# Side-chain swaps in a minibinder for an XRE family regulator

The target is a bacterial transcriptional regulator of the XRE family.

Target sequence: MVSKKQLLGMRIKEFREKRKFTQDKLAEIVGIDPKHLSRIENGRNYPSFETLEKILDSLEISYEDIFKYSHFLDKKFLIENIEKKLPTLDNEKLKFIYKMINEL

Starting minibinder: SKKSFGYAADYFGMLIGDVFETDDNGSMSEKEKKAEIQEIYNTVKNIKKHAKIMLKKAKDPNLKKAIRLLLRFIDLFLDFQEKLLN

The two are predicted to dock like this:
């Protein structure tokens, strides 16, 4: 199974290639070492937020395009998926979720 | 900006998922799990830094409210991660 770190890197590479940028070109635009960009794209490291923001801005990507977390507008679908997921979590993860919900 | 907030919120959400998956990964040693969770912890702290900057700059009351909520979620998650690292 591909990790979330690898998925993020693959998404960045996909959009970079759509723009016809080499790793060297994108790294130059962003102001980072090409080796650092390569490690991000290959899922070796998470970028800092400032690096991620610069990458996405340089590729002219909306936040919805890169992460694809909340594209569902149907309340019933969202509730059903949350209800299916909650029983799979151990007690400590559930406590964390419970605390977050109580902040609403 | 609203764009930057969206990046931060979605990145944060993905990182929560990665910690959950890492914690549950039977193929990883405890040392490997802690190293990965430590990297994510540092990344979440970096998101927190930028969310605080966003809050100071934001003018829209609804955006400010959303950023405050994100910061509360981040603090709760950092506390959760600290339990895994200890």
């Amino acid at each position: 199974m591909v990790s979330k770190k690898q998925l993020l890197g693959m998404r960045i590479k996909e959009f970079r290639e759509k723009r016809k940028f080499t790793q060297d070109k994108l790294a130059e635009i962003v102001g980072i070492d090409p080796k650092h960009l390569s490690r991000i794209e290959n899922g070796r490291n998470y970028p800092s937020f400032e690096t991620l923001e610069k990458i996405l801005d340089s590729l002219e990507i909306s936040y919805e395009d890169i992460f694809k977390y909340s594209h569902f507008l149907d309340k019933k679908f969202l509730i059903e998926n949350i209800e299916k997921k909650l029983p799979t979590l151990d007690n400590e993860k559930l406590k964390f979720i419970y605390k977050m919900i109580n902040e609403l | 900006s609203k764009k930057s907030f969206g990046y931060a919120a979605d990145y944060f959400g993905m990182l929560i998922g990665d910690v959950f998956e890492t914690d549950d990964n039977g193929s990883m040693s405890e040392k490997e799990k802690k190293a990965e969770i430590q990297e994510i912890y540092n990344t979440v702290k970096n998101i927190k830094k930028h969310a605080k900057i966003m809050l100071k700059k934001a003018k829209d009351p609804n955006l400010k409210k959303a950023i405050r909520l994100l910061l509360r979620f981040i603090d709760l998650f950092l506390d959760f991660q600290e339990k895994l690292l200890n």

All structures and binding effects described here are computed, and none has been measured.

## Helices 1 and 3 against the target's aromatic patches

The first variant changes binder aspartate 10 to leucine and phenylalanine 20 to aspartate, and its predicted effect on binding is unfavorable. In the starting design, these helix 1 residues cover separate target patches: Asp10 meets Tyr63, Phe67 and Tyr69, while Phe20 meets Leu89, Lys93 and Phe96. The variant cannot be placed reliably on the target, so contacts cannot explain the loss. The starting design remains the baseline.

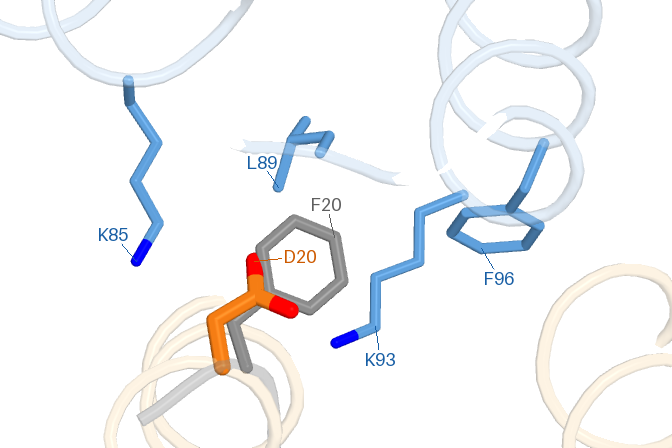
Phenylalanine 20 (gray) to aspartate (orange), with target Lys85, Leu89, Lys93 and Phe96 in blue. The close-ups each come from a single predicted structure, whose polar contacts are dashed; the text counts only contacts that most of the models share.

Changing aspartate 10 to alanine has the predicted consequence of stronger binding. Alanine touches the same target residues, Tyr63, Phe67 and Tyr69, so the gain may come from no longer burying a charge among aromatic rings. This variant becomes the baseline.

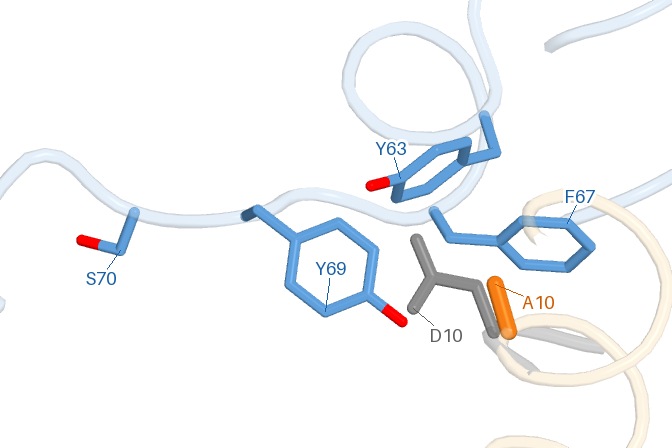
Aspartate 10 to alanine, with target Tyr63, Phe67 and Tyr69.

Calculations indicate that leucine 76 to phenylalanine, on helix 3, disfavors complex formation. Leucine rests against target Phe96, Lys99 and Met100. The ring keeps the first two but trades Met100 for Glu103, plausibly a poorer partner for a nonpolar group. Leu76 stays.

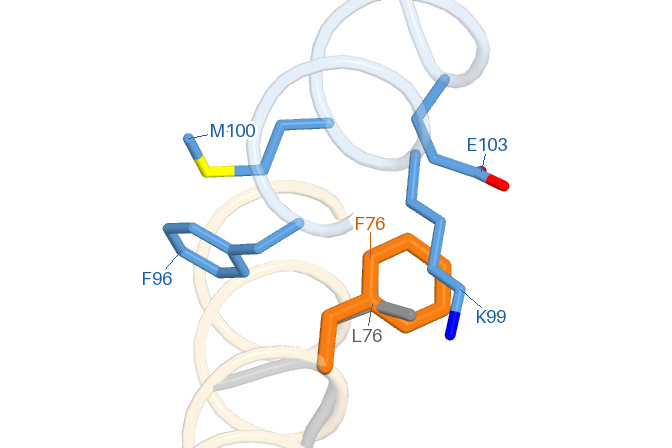
Leucine 76 to phenylalanine, with target Phe96, Lys99, Met100 and Glu103.

For tyrosine 7 to leucine, back on helix 1, the prediction is favorable. Both side chains contact target Phe49, Glu53, Leu56 and Tyr63. Leucine adds target Leu52, while giving up Ser62 and hydrogen bonds to Asp57 and the Ile61 backbone. Binder Lys3 also loses its salt bridge to target Asp57. A better nonpolar fit seems to outweigh these polar losses, and Leu7 joins the baseline.

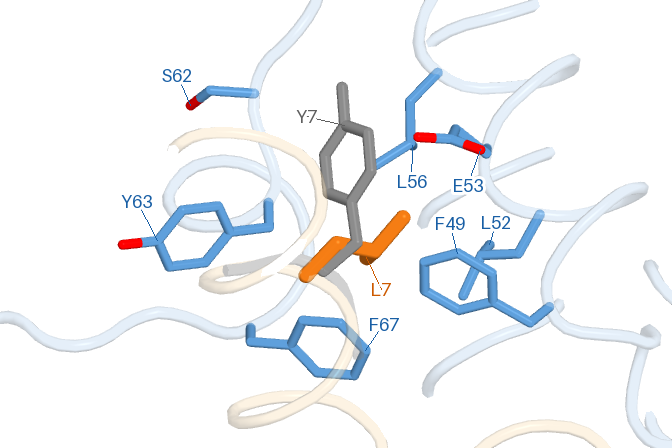
Tyrosine 7 to leucine, with target Phe49, Leu52, Glu53, Leu56 and Tyr63.

## Around the target's Tyr46 loop

The expected consequence of threonine 43 to valine, on helix 2, is preserved binding. These similarly shaped residues both only graze target Tyr46 and Pro47, so replacing a hydroxyl with a methyl probably matters little. The baseline keeps threonine.

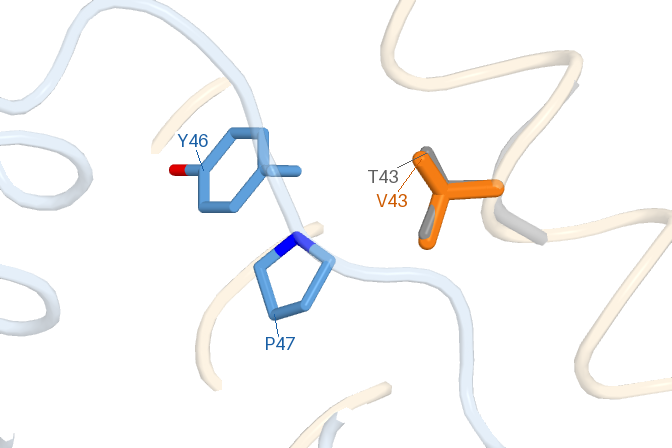
Threonine 43 to valine, with target Tyr46 and Pro47.

Together, leucine 15 to phenylalanine and arginine 72 to aspartate are calculated to disfavor the complex. Position 15 still leans on target Tyr46, but binder Tyr11 and Asp18 stop packing against that ring. On helix 3, Arg72's salt bridge to target Glu103 disappears, and aspartate finds no lasting partner. Either swap could be responsible, and neither is kept.

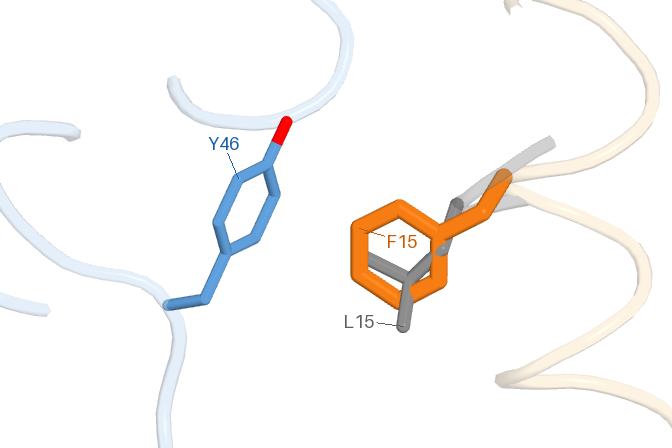
Leucine 15 to phenylalanine beside target Tyr46, with the old binder overlaid on the new pose.

Pairing aspartate 18 to glutamate with aspartate 23 to tyrosine draws a strongly unfavorable prediction. Glu18 retains the contacts with target Lys4 and Tyr46 and adds hydrogen bonds to the backbone of Lys4 and Lys5. Tyr23 gives up a salt bridge to target Lys93, and binder Tyr11, Phe20 and Glu21 each lose some packing. The blame cannot be divided, but extra hydrogen bonds evidently do not guarantee improvement. The baseline stands.

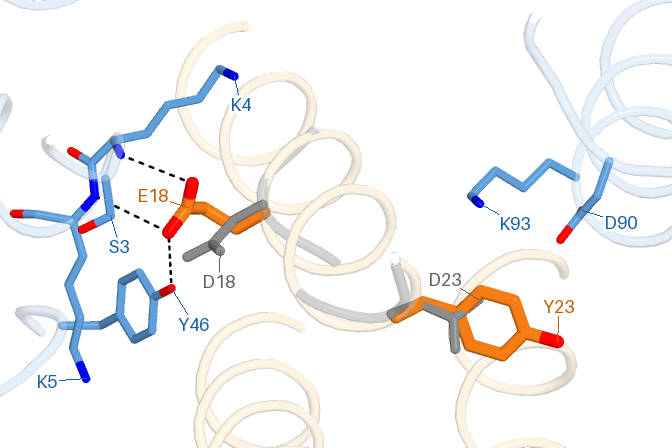
Aspartate 18 to glutamate and aspartate 23 to tyrosine, with target Lys4, Lys5, Tyr46, Asp90 and Lys93.

## Along the length of helix 1

Combining alanine 10 to serine with methionine 14 to phenylalanine leaves predicted binding about the same. Position 10 keeps target Phe67 and trades Tyr63 for Tyr69, which it also hydrogen-bonds through its backbone. Phe14 meets the same target residues as methionine: Lys4, Leu8, Tyr46 and Phe67. The swaps may each be neutral or may cancel, and neither is carried forward from this variant.

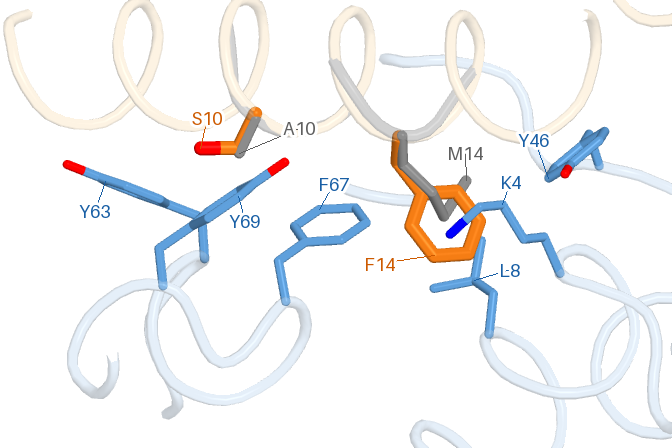
Alanine 10 to serine and methionine 14 to phenylalanine, with target Lys4, Leu8, Tyr46, Tyr63, Phe67 and Tyr69.

Calculations find serine 4 to arginine neutral toward complex formation. A hydrogen bond to target Glu53 becomes a salt bridge with some packing. The cost of immobilizing a long, well-hydrated side chain may offset that attraction. Ser4 remains.

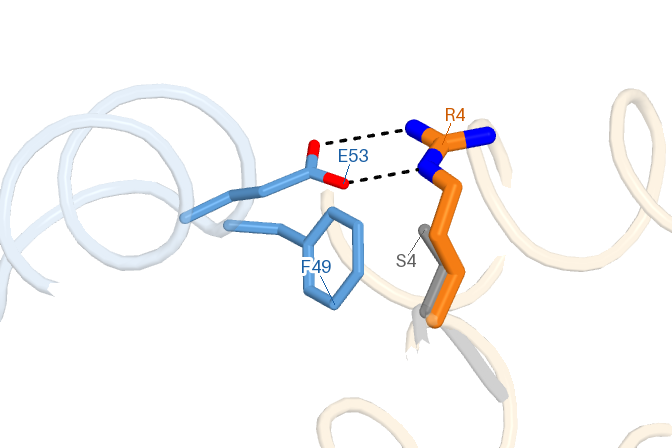
Serine 4 to arginine, with target Phe49 and Glu53.

The computed verdict on leucine 15 to tyrosine is strongly unfavorable. Tyrosine still contacts target Tyr46, but packing is lost between binder Tyr11 and that ring, binder Glu21 and target Lys4, and binder Asn46 and target Ser48. Both variants with an aromatic residue at 15 lose the Tyr11 contact, which suggests that a ring crowds its neighbors. Leucine is retained.

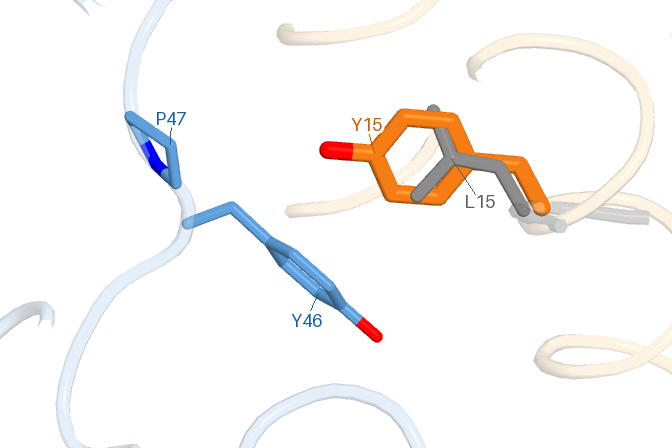
Leucine 15 to tyrosine, with target Tyr46 and Pro47.

The modelled consequence of phenylalanine 20 to glutamine is weaker binding. The ring nestles among target Leu89, Lys93, Phe96 and Ile97, whereas glutamine only brushes Lys85 and Leu89. Binder Ile16 also loses target Phe96. This patch appears to need a large nonpolar group, and Phe20 stays.

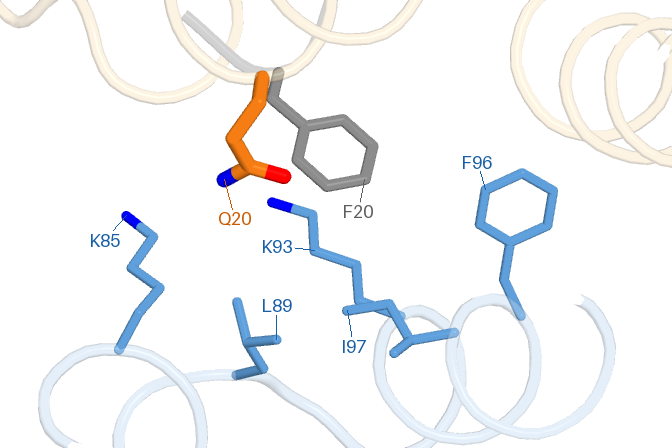
Phenylalanine 20 to glutamine, with target Lys85, Leu89, Lys93, Phe96 and Ile97.

Glycine 17 to alanine is calculated to make little difference to the complex. Alanine generally suits helices better, but both residues make only glancing contact with target Lys4. The baseline is unchanged.

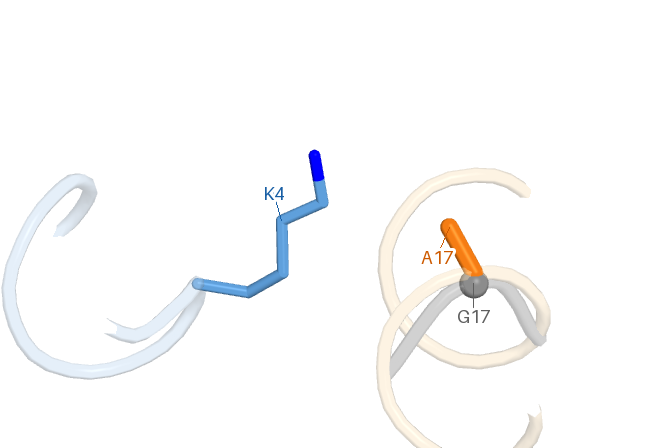
Glycine 17 to alanine, with target Lys4.

For aspartate 23 to alanine, the prediction is neutral. Aspartate forms a salt bridge with target Lys93 but also sits near the negative Asp90, while alanine hardly reaches Lys93. Losing an attraction and a repulsion together may balance out, so the missing bridge alone is unlikely to explain the earlier Tyr23 variant. Asp23 is kept.

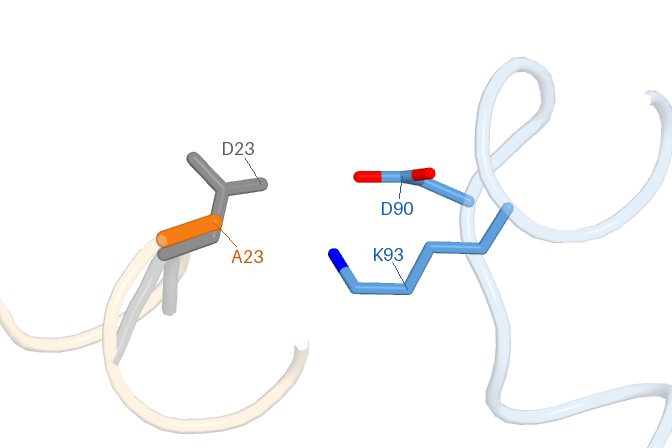
Aspartate 23 to alanine, with target Asp90 and Lys93.

Methionine 14 to phenylalanine, now with aspartate 18 to alanine, has the predicted consequence of stronger binding. Both positions let go of target Tyr46, as does binder Tyr11. Phe14 keeps target Lys4, Leu8 and Phe67, and Ala18 keeps Lys4. Binder Glu21 exchanges its salt bridge with target Lys4 for a hydrogen bond to that residue's backbone and contact with Ser3, while binder Lys3 regains target Asp57.

Since Phe14 brings no gain alongside Ser10, removing a partly buried charge at 18 may help, or alanine may make room for the ring. Neither swap is tested alone, so the credit goes to the pair, and both enter the baseline.

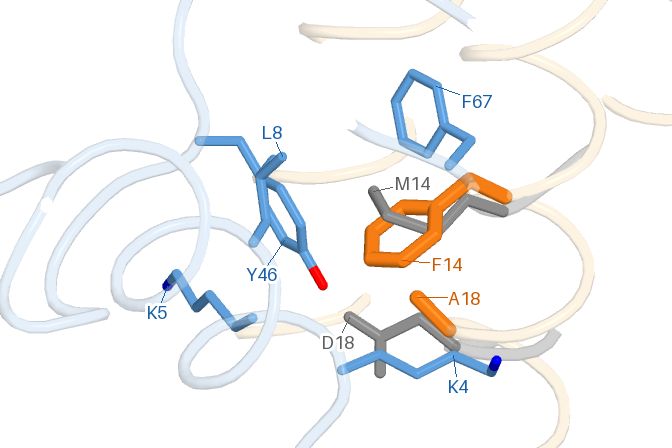
Methionine 14 to phenylalanine and aspartate 18 to alanine, with target Lys4, Leu8, Tyr46 and Phe67.

## The contact faces of helices 3 and 2

Calculations indicate that phenylalanine 73 to leucine is neutral toward complex formation. Leucine holds on to target Met100 and Glu103 but not Leu104, and binder Leu76 loses target Phe96. A smaller nonpolar side chain seems sufficient, though the baseline retains Phe73.

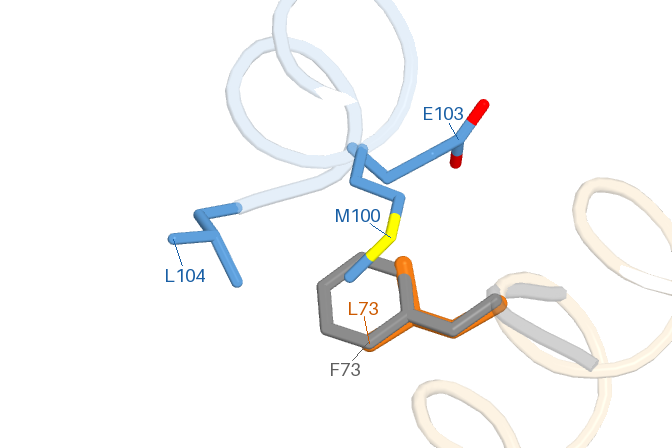
Phenylalanine 73 to leucine, with target Met100, Glu103 and Leu104.

Evaluated together, threonine 43 to isoleucine and asparagine 46 to leucine receive an unfavorable prediction. Ile43 now presses against target Tyr46, and binder Ile47 reaches target Phe49. However, binder Asn46 had packed against target Ser48 and hydrogen-bonded to the Phe49 backbone, whereas leucine merely skims Ser48. Losing that bond may cost more than the new packing repays, although the swaps are not separated. Both are dropped.

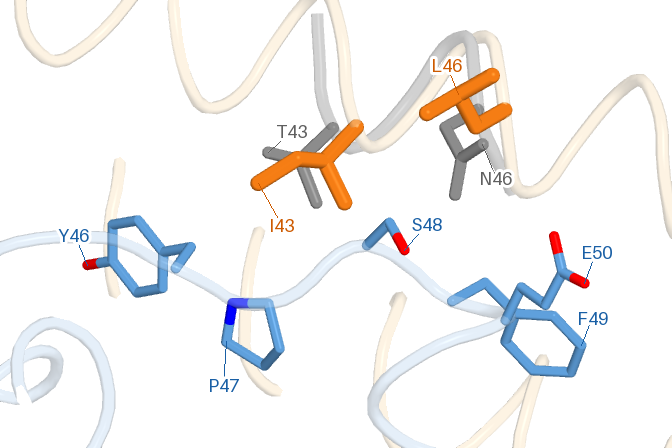
Threonine 43 to isoleucine and asparagine 46 to leucine, with target Tyr46, Pro47, Ser48 and Phe49.

## The whole interface

The best design carries Leu7, Ala10, Phe14 and Ala18, all on helix 1. It is predicted to bind far better than the starting design, with a confidently modelled interface.

Final sequence: SKKSFGLAAAYFGFLIGAVFETDDNGSMSEKEKKAEIQEIYNTVKNIKKHAKIMLKKAKDPNLKKAIRLLLRFIDLFLDFQEKLLN

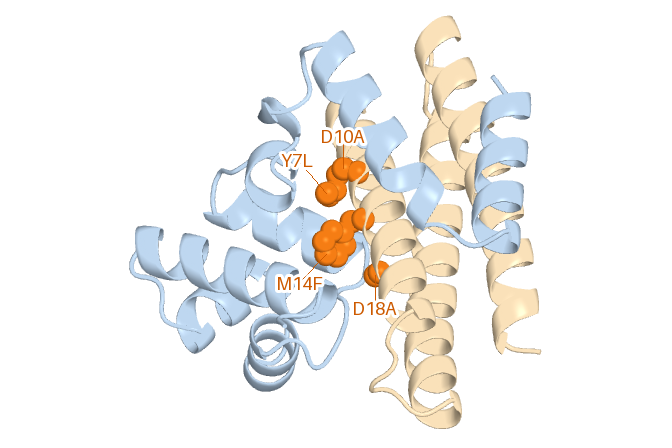
The final complex, with the target in pale blue, the binder in pale orange and side chains that differ from the start as orange spheres.

The predictions favor a largely nonpolar face on helix 1. That means leucine at 7 against target Phe49, Leu52 and Leu56, a small uncharged residue at 10 beside target Phe67, and Phe14 paired with Ala18 near target Lys4. They also favor keeping Leu15 on target Tyr46, and Phe20 and Leu76 around target Phe96. Binder Tyr11 contributes packing and a hydrogen bond to the target's Pro47 backbone, but is never varied.

With less certainty, because the evidence comes from paired swaps, they favor keeping binder Asn46 for its hydrogen bond and Arg72 for its salt bridge. Binder positions 4, 17, 23, 43 and 73 tolerate the single swaps tried. The modelled results argue against aromatic rings at 15 or 76, a polar residue at 20, aspartate at 10, and the combination of Glu18 with Tyr23.